Point mutations in an antibody Fv against an acyl carrier protein

The target was an acyl carrier protein from Actinomycetes, a small helical protein of the kind that carries growing acyl chains between enzymes.

Target sequence: MAQTEQEILAGLAEIINEETGLEPAEVQPEKSFTEDLDIDSLSMMTIVVNAEEKFDVRIPDDDVKNLSTVGDAVSYIKGAQG

Starting Fv: VH: EVKLEESGGGLVQPGGSMKLSCAASGFNFGIHYMDWVRQSPEKGLEWVAEITNKIKNGAIHYAESVKGRFTVSRDDSKSSVYLQMNSLRAEDTGIYYCSGTTWAYWGQGTLVTVSA VL: QVVLTQSPGIMSASPGEKVTITCSASSSVSSNYWFQQKPGTSPKLWIYSGFILASGVPARFRGSGSGTSYSLTISRMEAEDAATYYCQQDDEESFTFGGGTKLEIK

In silico complex, binder last:
């Protein structure tokens, strides 16, 4: 299932909103999960698990540490979708 | 701070060749798709090509107007993407930008003029 | 093969006026991008997902629409809003831009 960048971003924003309460509009591609959005490691783990299910992808732990910004995650997920 | 810088443009005759470069910094370049977009007064903004990341096996997509003439490539070790343009035509004249997957990052552009 | 038609091609607005720019797609899409461009500069992402303002975009801007029709609205025109605005859509491994709308200040 191949989704657009916008569809993936929207889905991530929903997941982050459900986990953290951040409004979807605050979840923008250039924002850092930790520095800009204040997402801690436990919340990030939950976000990753929910993203794997929503987008039908796998994000190994070694790759999660390379996802510094929302845009990194969008690009990764888009690449990983079959 | 994210920075994209295109270079390599200039004047070239029809039928000629030119290679553009886009150097990136300030983000995790290797996992981003990279795109080339050009702009002319006649056509406005026109998407040219996209190269995906390693996860998508570096798949490449071209606009029909450039297919067979242009080749995009990337070198993740240099955080750079390239556009090799062959068999250039007058309609290829324009400012060429590179941009990332989410369109959040754009360079300043490099001018390519194809004129006799 | 989505074709994007922007309307109008050129318009003027006085300070304080409401401005609406439209983008019609030849087939239904789930969301779109808007870009602002001023002479001599590169395009800037302005609105994405059809309604979300990019970082730094003034709150007077609003994106709306769905399906085949999207709009960019400025609630109160300001001089710095004079620019060309482009819509963009994904189309299965390719991308299409609208023809642009040049917005001028009166």
């Amino acid at each position: 299932m191949a989704q657009t960048e916008q569809e993936i971003l929207a889905g991530l924003a929903e997941i982050i909103n459900e986990e953290t309460g951040l409004e979807p509009a605050e979840v923008q591609p250039e924002k850092s999960f930790t520095e800009d959005l204040d997402i801690d490691s436990l919340s990030m783990m939950t976000i990753v698990v929910n993203a794997e299910e929503k987008f039908d992808v796998r994000i190994p732990d070694d790759d999660v540490k390379n996802l510094s910004t929302v845009g990194d995650a969008v690009s990764y997920i888009k690449g990983a979708q079959g | 701070e994210v920075k994209l810088e295109e270079s390599g443009g200039g004047l070239v005759q029809p039928g000629g060749s030119m290679k553009l470069s886009c150097a990136a910094s300030g983000f995790n370049f290797g996992i981003h798709y990279m795109d080339w977009v050009r702009q002319s007064p006649e056509k406005g903004l026109e998407w040219v090509a996209e190269i995906t990341n390693k996860i998508k096996n570096g798949a490449i997509h071209y606009a029909e107007s450039v297919k067979g003439r242009f080749t995009v490539s990337r070198d993740d070790s240099k955080s750079s993407v390239y556009l090799q343009m062959n068999s250039l035509r007058a309609e290829d004249t324009g400012i060429y930008y590179c941009s990332g997957t989410t369109w959040a990052y754009w360079g300043q552009g490099t001018l390519v003029t194809v004129s006799a | 093969q989505v074709v994007l038609t922007q309307s109008p091609g050129i318009m003027s607005a006085s300070p304080g006026e409401k401005v609406t720019i439209t983008c019609s797609a030849s087939s239904s899409v789930s969301s779109n991008y808007w870009f602002q461009q001023k002479p001599g500069t590169s395009p800037k992402l302005w609105i994405y997902s059809g309604f979300i303002l990019a970082s730094g975009v003034p709150a007077r801007f609003r994106g709306s629409g769905s399906g085949t029709s999207y709009s960019l609205t400025i609630s109160r025109m300001e001089a710095e809003d004079a620019a060309t605005y482009y819509c963009q859509q994904d189309d299965e491994e390719s991308f299409t831009f609208g023809g642009g709308t040049k917005l001028e200040i009166k």

The site spanned the start of the target's first helix, the stretch around Pro29, and the C-terminal helix with its flanking residues. Antibody residues are marked HC (heavy chain) or LC (light chain) and numbered sequentially along each chain; unmarked residues belong to the target. All structures and binding effects described here were predicted, and none were measured. Each variant was compared with the parent sequence, the best design up to that point.

The first mutation was HC K56N, in CDR-H2, where the lysine lay against Gly79 and hydrogen bonded to the Gln81 backbone. The variant was predicted to perform far worse than the parent sequence and was dropped. It gave no reliable model of the complex, so any reason is tentative, but the starting interface may have depended on lysine's reach to the target's C-terminus.

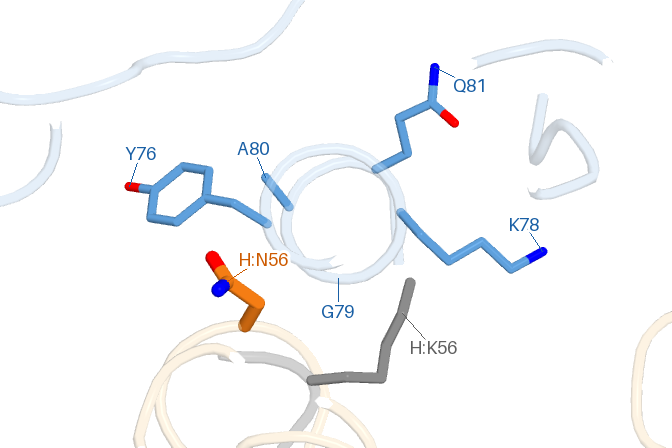
HC K56N near Gly79 and Gln81, with the old side chain in gray, the new one in orange and target residues in blue. The close-ups each come from a single predicted structure, whose polar contacts are dashed; the text follows the consensus of the predictions, so the two can differ.

HC N28T replaced a CDR-H1 asparagine that hydrogen bonded to the Asn66 backbone. Following this mutation, the Fv was expected to bind much less tightly, and the asparagine stayed. The binding pose became uncertain. Threonine's hydroxyl sits closer to the main chain than asparagine's amide and may have been unable to span the gap.

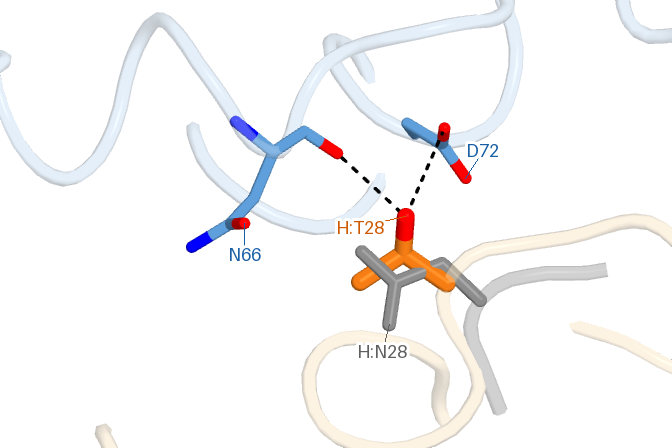
HC N28T beside Asn66 and Asp72.

HC E50D shortened a CDR-H2 glutamate that sat near the like-charged Glu5. Swapped into the parent sequence, it severely impaired predicted binding and was discarded. No dependable pose emerged, and the contacts do not explain why, since the glutamate had shown no favorable interaction with the target.

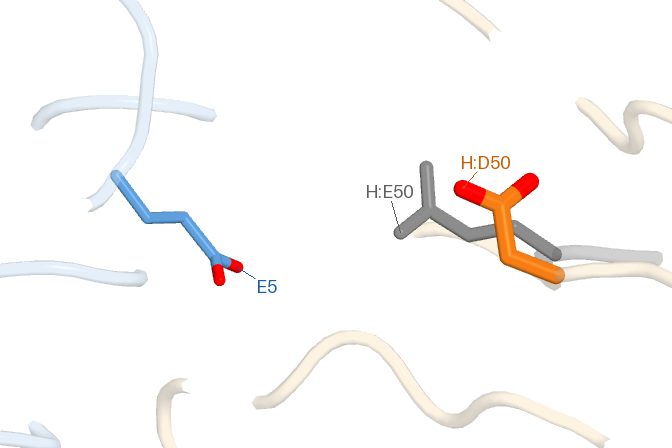
HC E50D with Glu5.

LC D90E lengthened a CDR-L3 aspartate that rested against Thr4, also near the negative charge of Glu5. The modeled complex suggested tighter binding, and the variant became the parent sequence. LC Glu90 kept both neighbors while adding a hydrogen bond to the Glu5 backbone and a salt bridge with Lys78. The extra methylene probably brought the carboxylate within reach of partners that outweighed the repulsion.

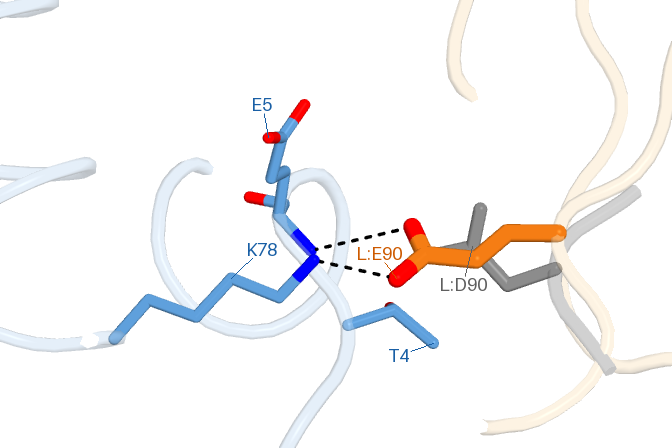
LC D90E among Thr4, Glu5 and Lys78.

HC I55T altered a CDR-H2 isoleucine nestled against Tyr76, Gly79 and Ala80. This variant performed far worse in the prediction and was not kept. It could not be placed on the target with confidence. Glycine and alanine leave a shallow, largely nonpolar surface on a helix, which the smaller, more polar threonine probably covered poorly.

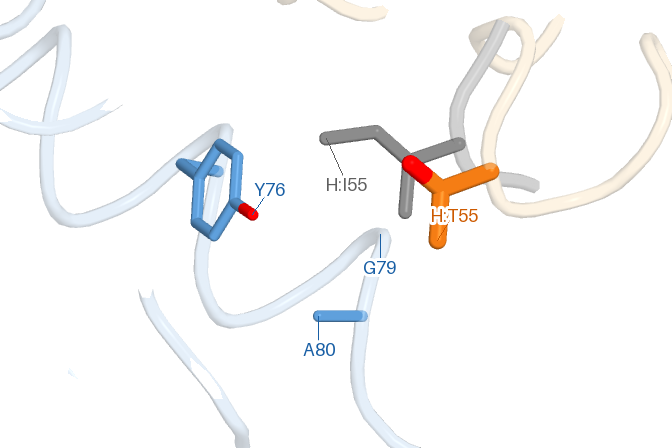
HC I55T facing Tyr76, Gly79 and Ala80.

HC N28S returned to the asparagine bonded to the Asn66 backbone. With serine, the Fv was expected to bind less tightly, so the parent sequence stood. HC Ser28 only grazed Asn66 and Asp72, and the hydrogen bond was gone. Together with the threonine result, this suggested that a short hydroxyl side chain could not stand in for the amide.

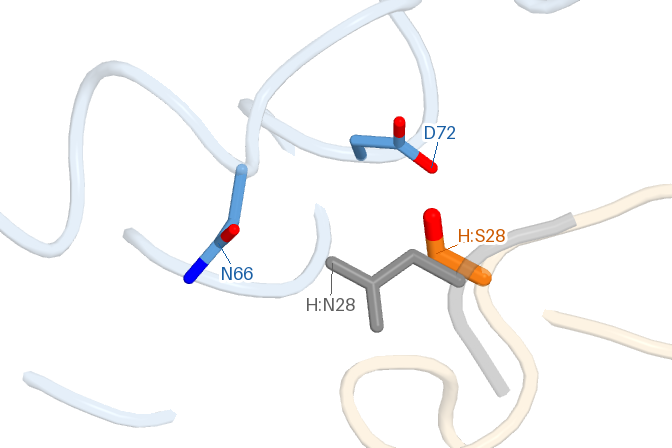
HC N28S next to Asn66 and Asp72.

LC E90N put a neutral amide in place of the glutamate that contacted Thr4, the Glu5 backbone and Lys78. The change sharply impaired predicted binding, and the glutamate was retained. No trustworthy pose was found. Asparagine removes the repulsion with Glu5, but it is as short as aspartate and cannot form a salt bridge, so both length and charge seemed to matter.

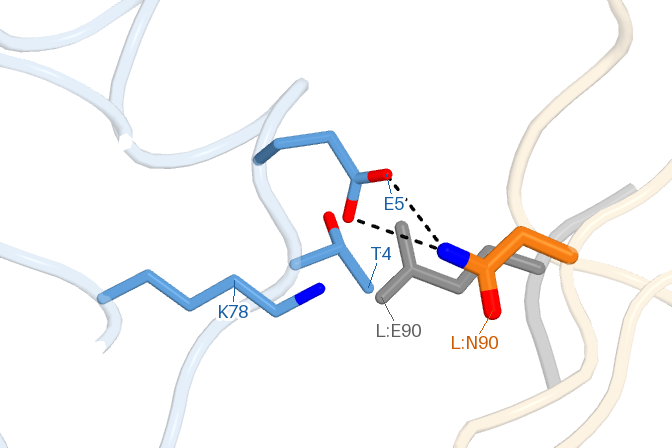
LC E90N with Thr4, Glu5 and Lys78.

HC Y105V replaced a CDR-H3 tyrosine that leaned on Glu30. The model pointed to much looser binding, and the mutation was rejected. Valine made no lasting contact with the target. HC Thr102 gained contact with Glu5, but the backbone hydrogen bond from LC Ser49 to Gln6 disappeared. The aromatic ring may have both covered Glu30 and helped position the neighboring loops.

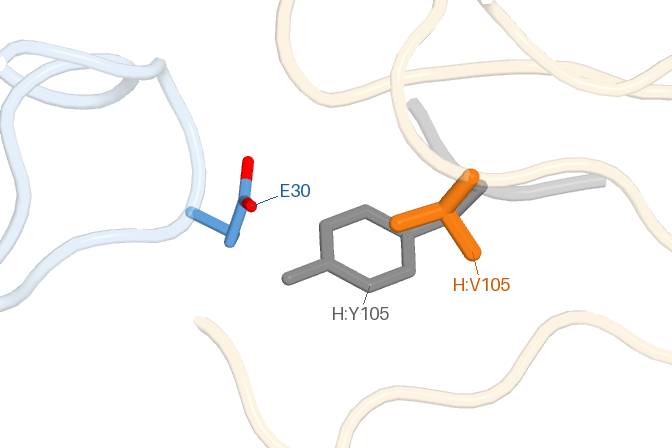
HC Y105V near Glu30.

LC E92L changed a CDR-L3 glutamate that had no consistent contact with the target. The variant was predicted to outperform the parent sequence and took its place. LC Leu92 settled against Ala2 and Gln3, and LC Glu90 now also packed against Glu5. Leucine likely helped by burying surface at the N-terminus while removing a negative charge near an acidic target.

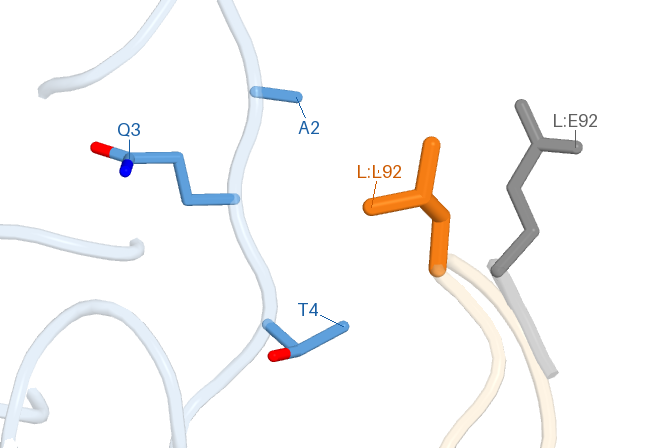
LC E92L alongside Ala2, Gln3 and Thr4.

LC N32I replaced a CDR-L1 asparagine whose backbone hydrogen bonded to Gln6. Following this mutation, tighter binding was expected, and it was carried forward. Yet the isoleucine only brushed Gln6, and the hydrogen bond was no longer seen. The contacts do not account for the gain.

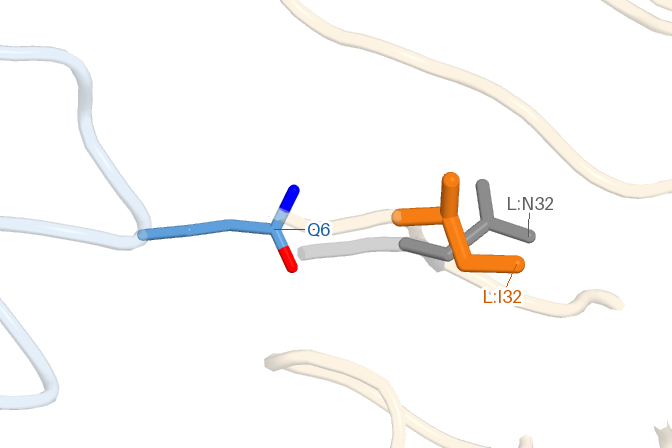
LC N32I beside Gln6.

HC T102L changed a CDR-H3 threonine that sat against Pro29 and Val74 and bonded to Glu5 through its backbone. The swap boosted predicted binding and joined the parent sequence. Leucine preserved those interactions and extended its packing to Glu5 and Leu9, while the LC Leu92 backbone gained a hydrogen bond to Lys78. Leu9, Pro29 and Val74 form a hydrophobic patch, which the larger nonpolar side chain probably filled better.

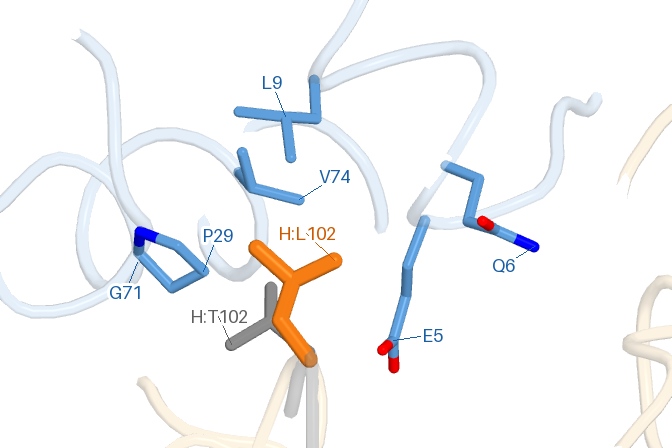
HC T102L among Glu5, Leu9, Pro29 and Val74.

HC G30A added a methyl group at a CDR-H1 position with no regular target contact. The modeled complex suggested essentially unchanged binding, so the glycine stayed. Alanine did not engage the target either. HC Tyr33 lost its hydrogen bond to the Lys78 backbone, apparently at little cost.

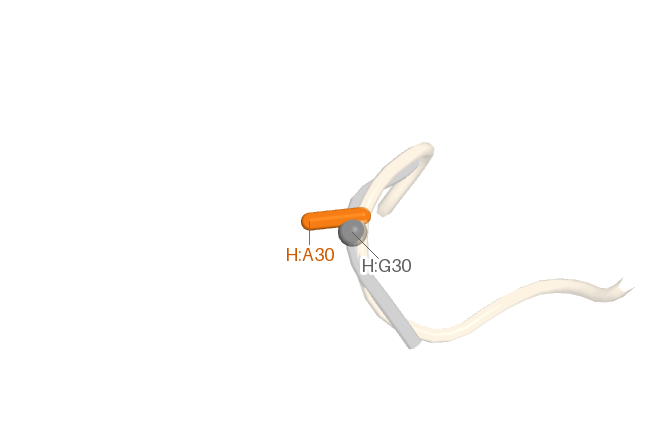
HC G30A, with no target residue close enough to be drawn.

LC S30N replaced a CDR-L1 serine that by then made only glancing contact with Glu7. The variant was predicted to perform on par with the parent sequence and was not adopted. Asparagine did form a hydrogen bond to Glu7, but exposed polar groups already bond with water, so the net gain may have been negligible.

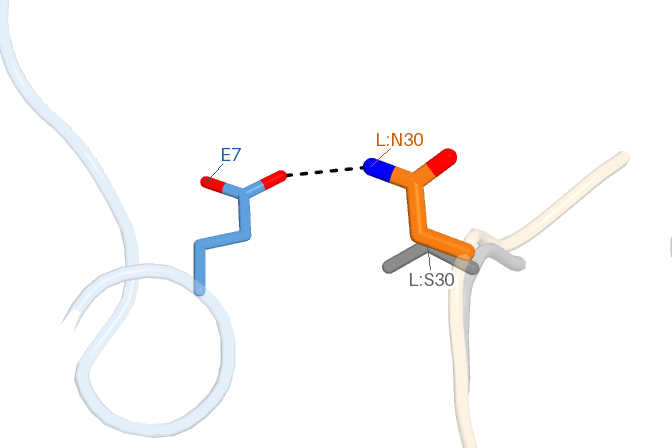
LC S30N next to Glu7.

HC I31L exchanged the CDR-H1 isoleucine resting on Asp72 for its isomer. The Fv was expected to bind about as tightly as before, and isoleucine was kept. Leucine touched Asn66 as well as Asp72, but these polar residues probably offered little reward for extra hydrophobic contact.

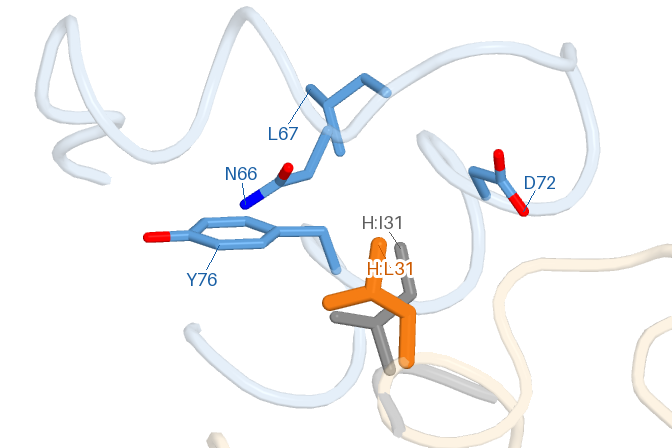
HC I31L near Asn66 and Asp72.

HC K56N was then tried in the updated parent sequence, where the lysine still contacted Gly79 and the Gln81 backbone. This time the swap did not appreciably alter predicted binding, and the lysine remained. Asparagine lay against Gly79 and hydrogen bonded to its backbone, while HC His32 lost contact with Gly71 and HC Tyr33 lost its bond to Lys78. The mutations acquired since the earlier attempt may have made the complex less reliant on this lysine, a reminder that an effect can depend on its background.

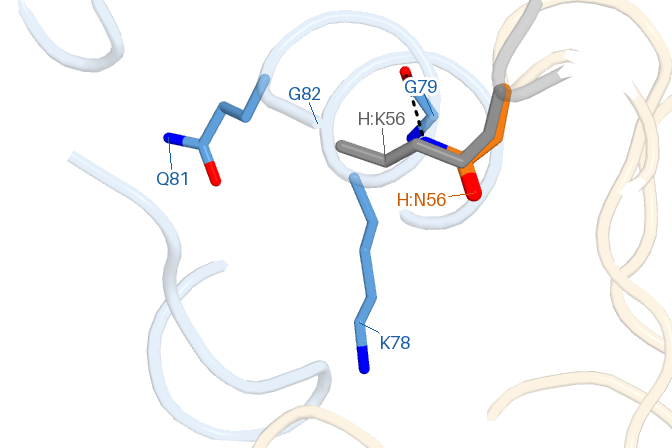
HC K56N with Lys78, Gly79 and Gln81.

HC T101N altered a CDR-H3 threonine that packed against Glu5, Val74 and Ser75 and hydrogen bonded to the last of these. The model indicated about the same binding, and the mutation was set aside. Asparagine instead contacted Pro29 and bonded to its backbone. Hydrogen bonds from HC Leu102 to Glu5 and from LC Ser55 to Gln28 and Glu30 were lost, so the contacts do not readily explain the even result.

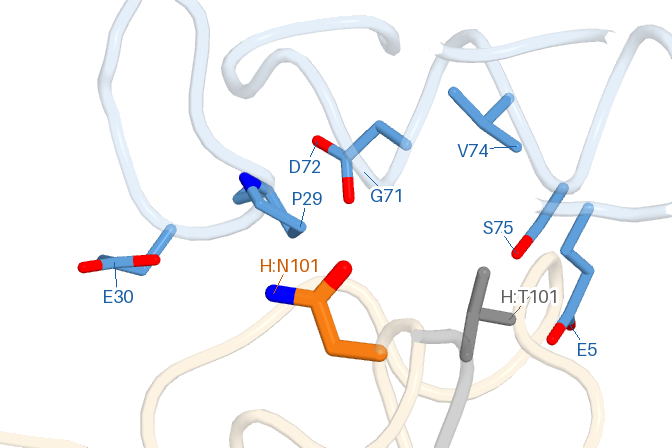
HC T101N amid Glu5, Pro29, Val74 and Ser75.

HC A104F enlarged a CDR-H3 alanine that scarcely reached Pro29. In the prediction it performed on par with the parent sequence, which was retained. The ring lay against Pro29 and Glu30, but HC Thr101 lost contact with Glu5 and LC Tyr48 lost its hydrogen bond to the Val27 backbone. Gains and losses plausibly canceled.

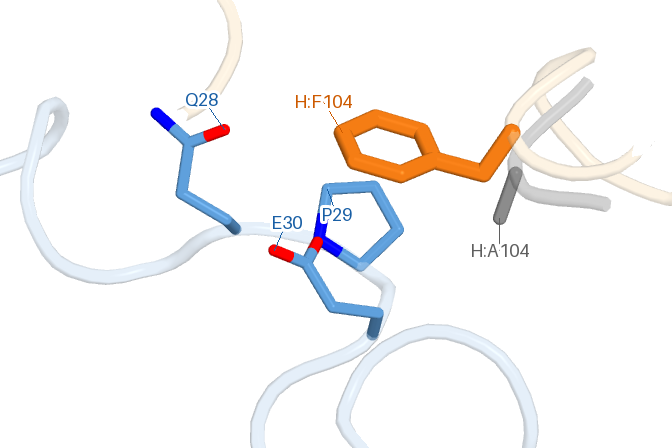
HC A104F against Gln28, Pro29 and Glu30.

HC I31R introduced a positive charge where isoleucine sat on Asp72. The Fv was then expected to bind less tightly, and the variant was dropped. Arginine formed a salt bridge with Asp63, packed against Tyr76 and bonded to Ser75 through its backbone. However, it left Asp72, and the hydrogen bonds from HC Tyr33 to Lys78 and from HC Thr101 to Ser75 were lost. Unlike leucine, the long side chain may have shifted the loop at a cost its salt bridge could not repay.

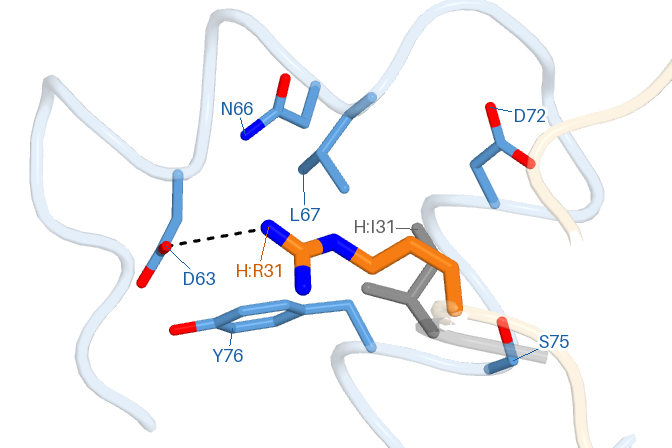
HC I31R with Asp63, Asp72, Ser75 and Tyr76.

The best design combined LC D90E, LC E92L, LC N32I and HC T102L. It was predicted to bind far better than the starting Fv, with a confidently modeled interface.

Final Fv: VH: EVKLEESGGGLVQPGGSMKLSCAASGFNFGIHYMDWVRQSPEKGLEWVAEITNKIKNGAIHYAESVKGRFTVSRDDSKSSVYLQMNSLRAEDTGIYYCSGTLWAYWGQGTLVTVSA VL: QVVLTQSPGIMSASPGEKVTITCSASSSVSSIYWFQQKPGTSPKLWIYSGFILASGVPARFRGSGSGTSYSLTISRMEAEDAATYYCQQEDLESFTFGGGTKLEIK

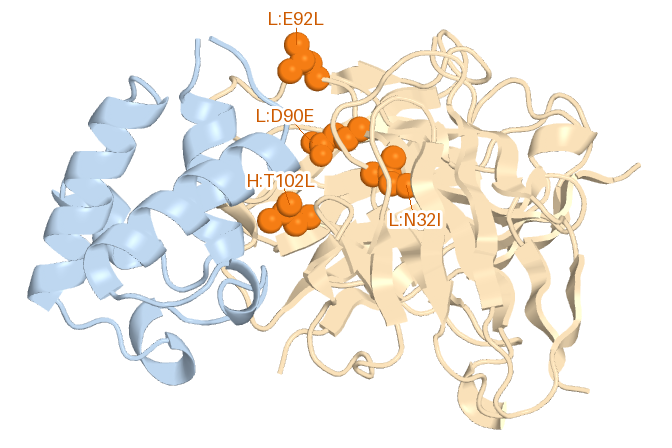
The whole final complex, with the target in pale blue, the Fv in pale orange and the side chains that differ from the start as orange spheres.

Against this target, the predictions favored nonpolar side chains on three surfaces: leucine at HC 102 for Leu9, Pro29 and Val74, leucine at LC 92 for the N-terminus, and isoleucine at HC 55 for Tyr76, Gly79 and Ala80. They also favored glutamate at LC 90 to reach Lys78 and the nearby target backbone, asparagine at HC 28 for the Asn66 backbone, and tyrosine at HC 105 over Glu30. Isoleucine at LC 32 and glutamate at HC 50 were preferred for reasons the contacts did not reveal, and lysine was the safer choice at HC 56. The changes to avoid were shorter side chains at HC 28, 50, 55 and 105 or LC 90, and arginine at HC 31. Extra contacts at LC 30, HC 31 and HC 104 brought no predicted benefit.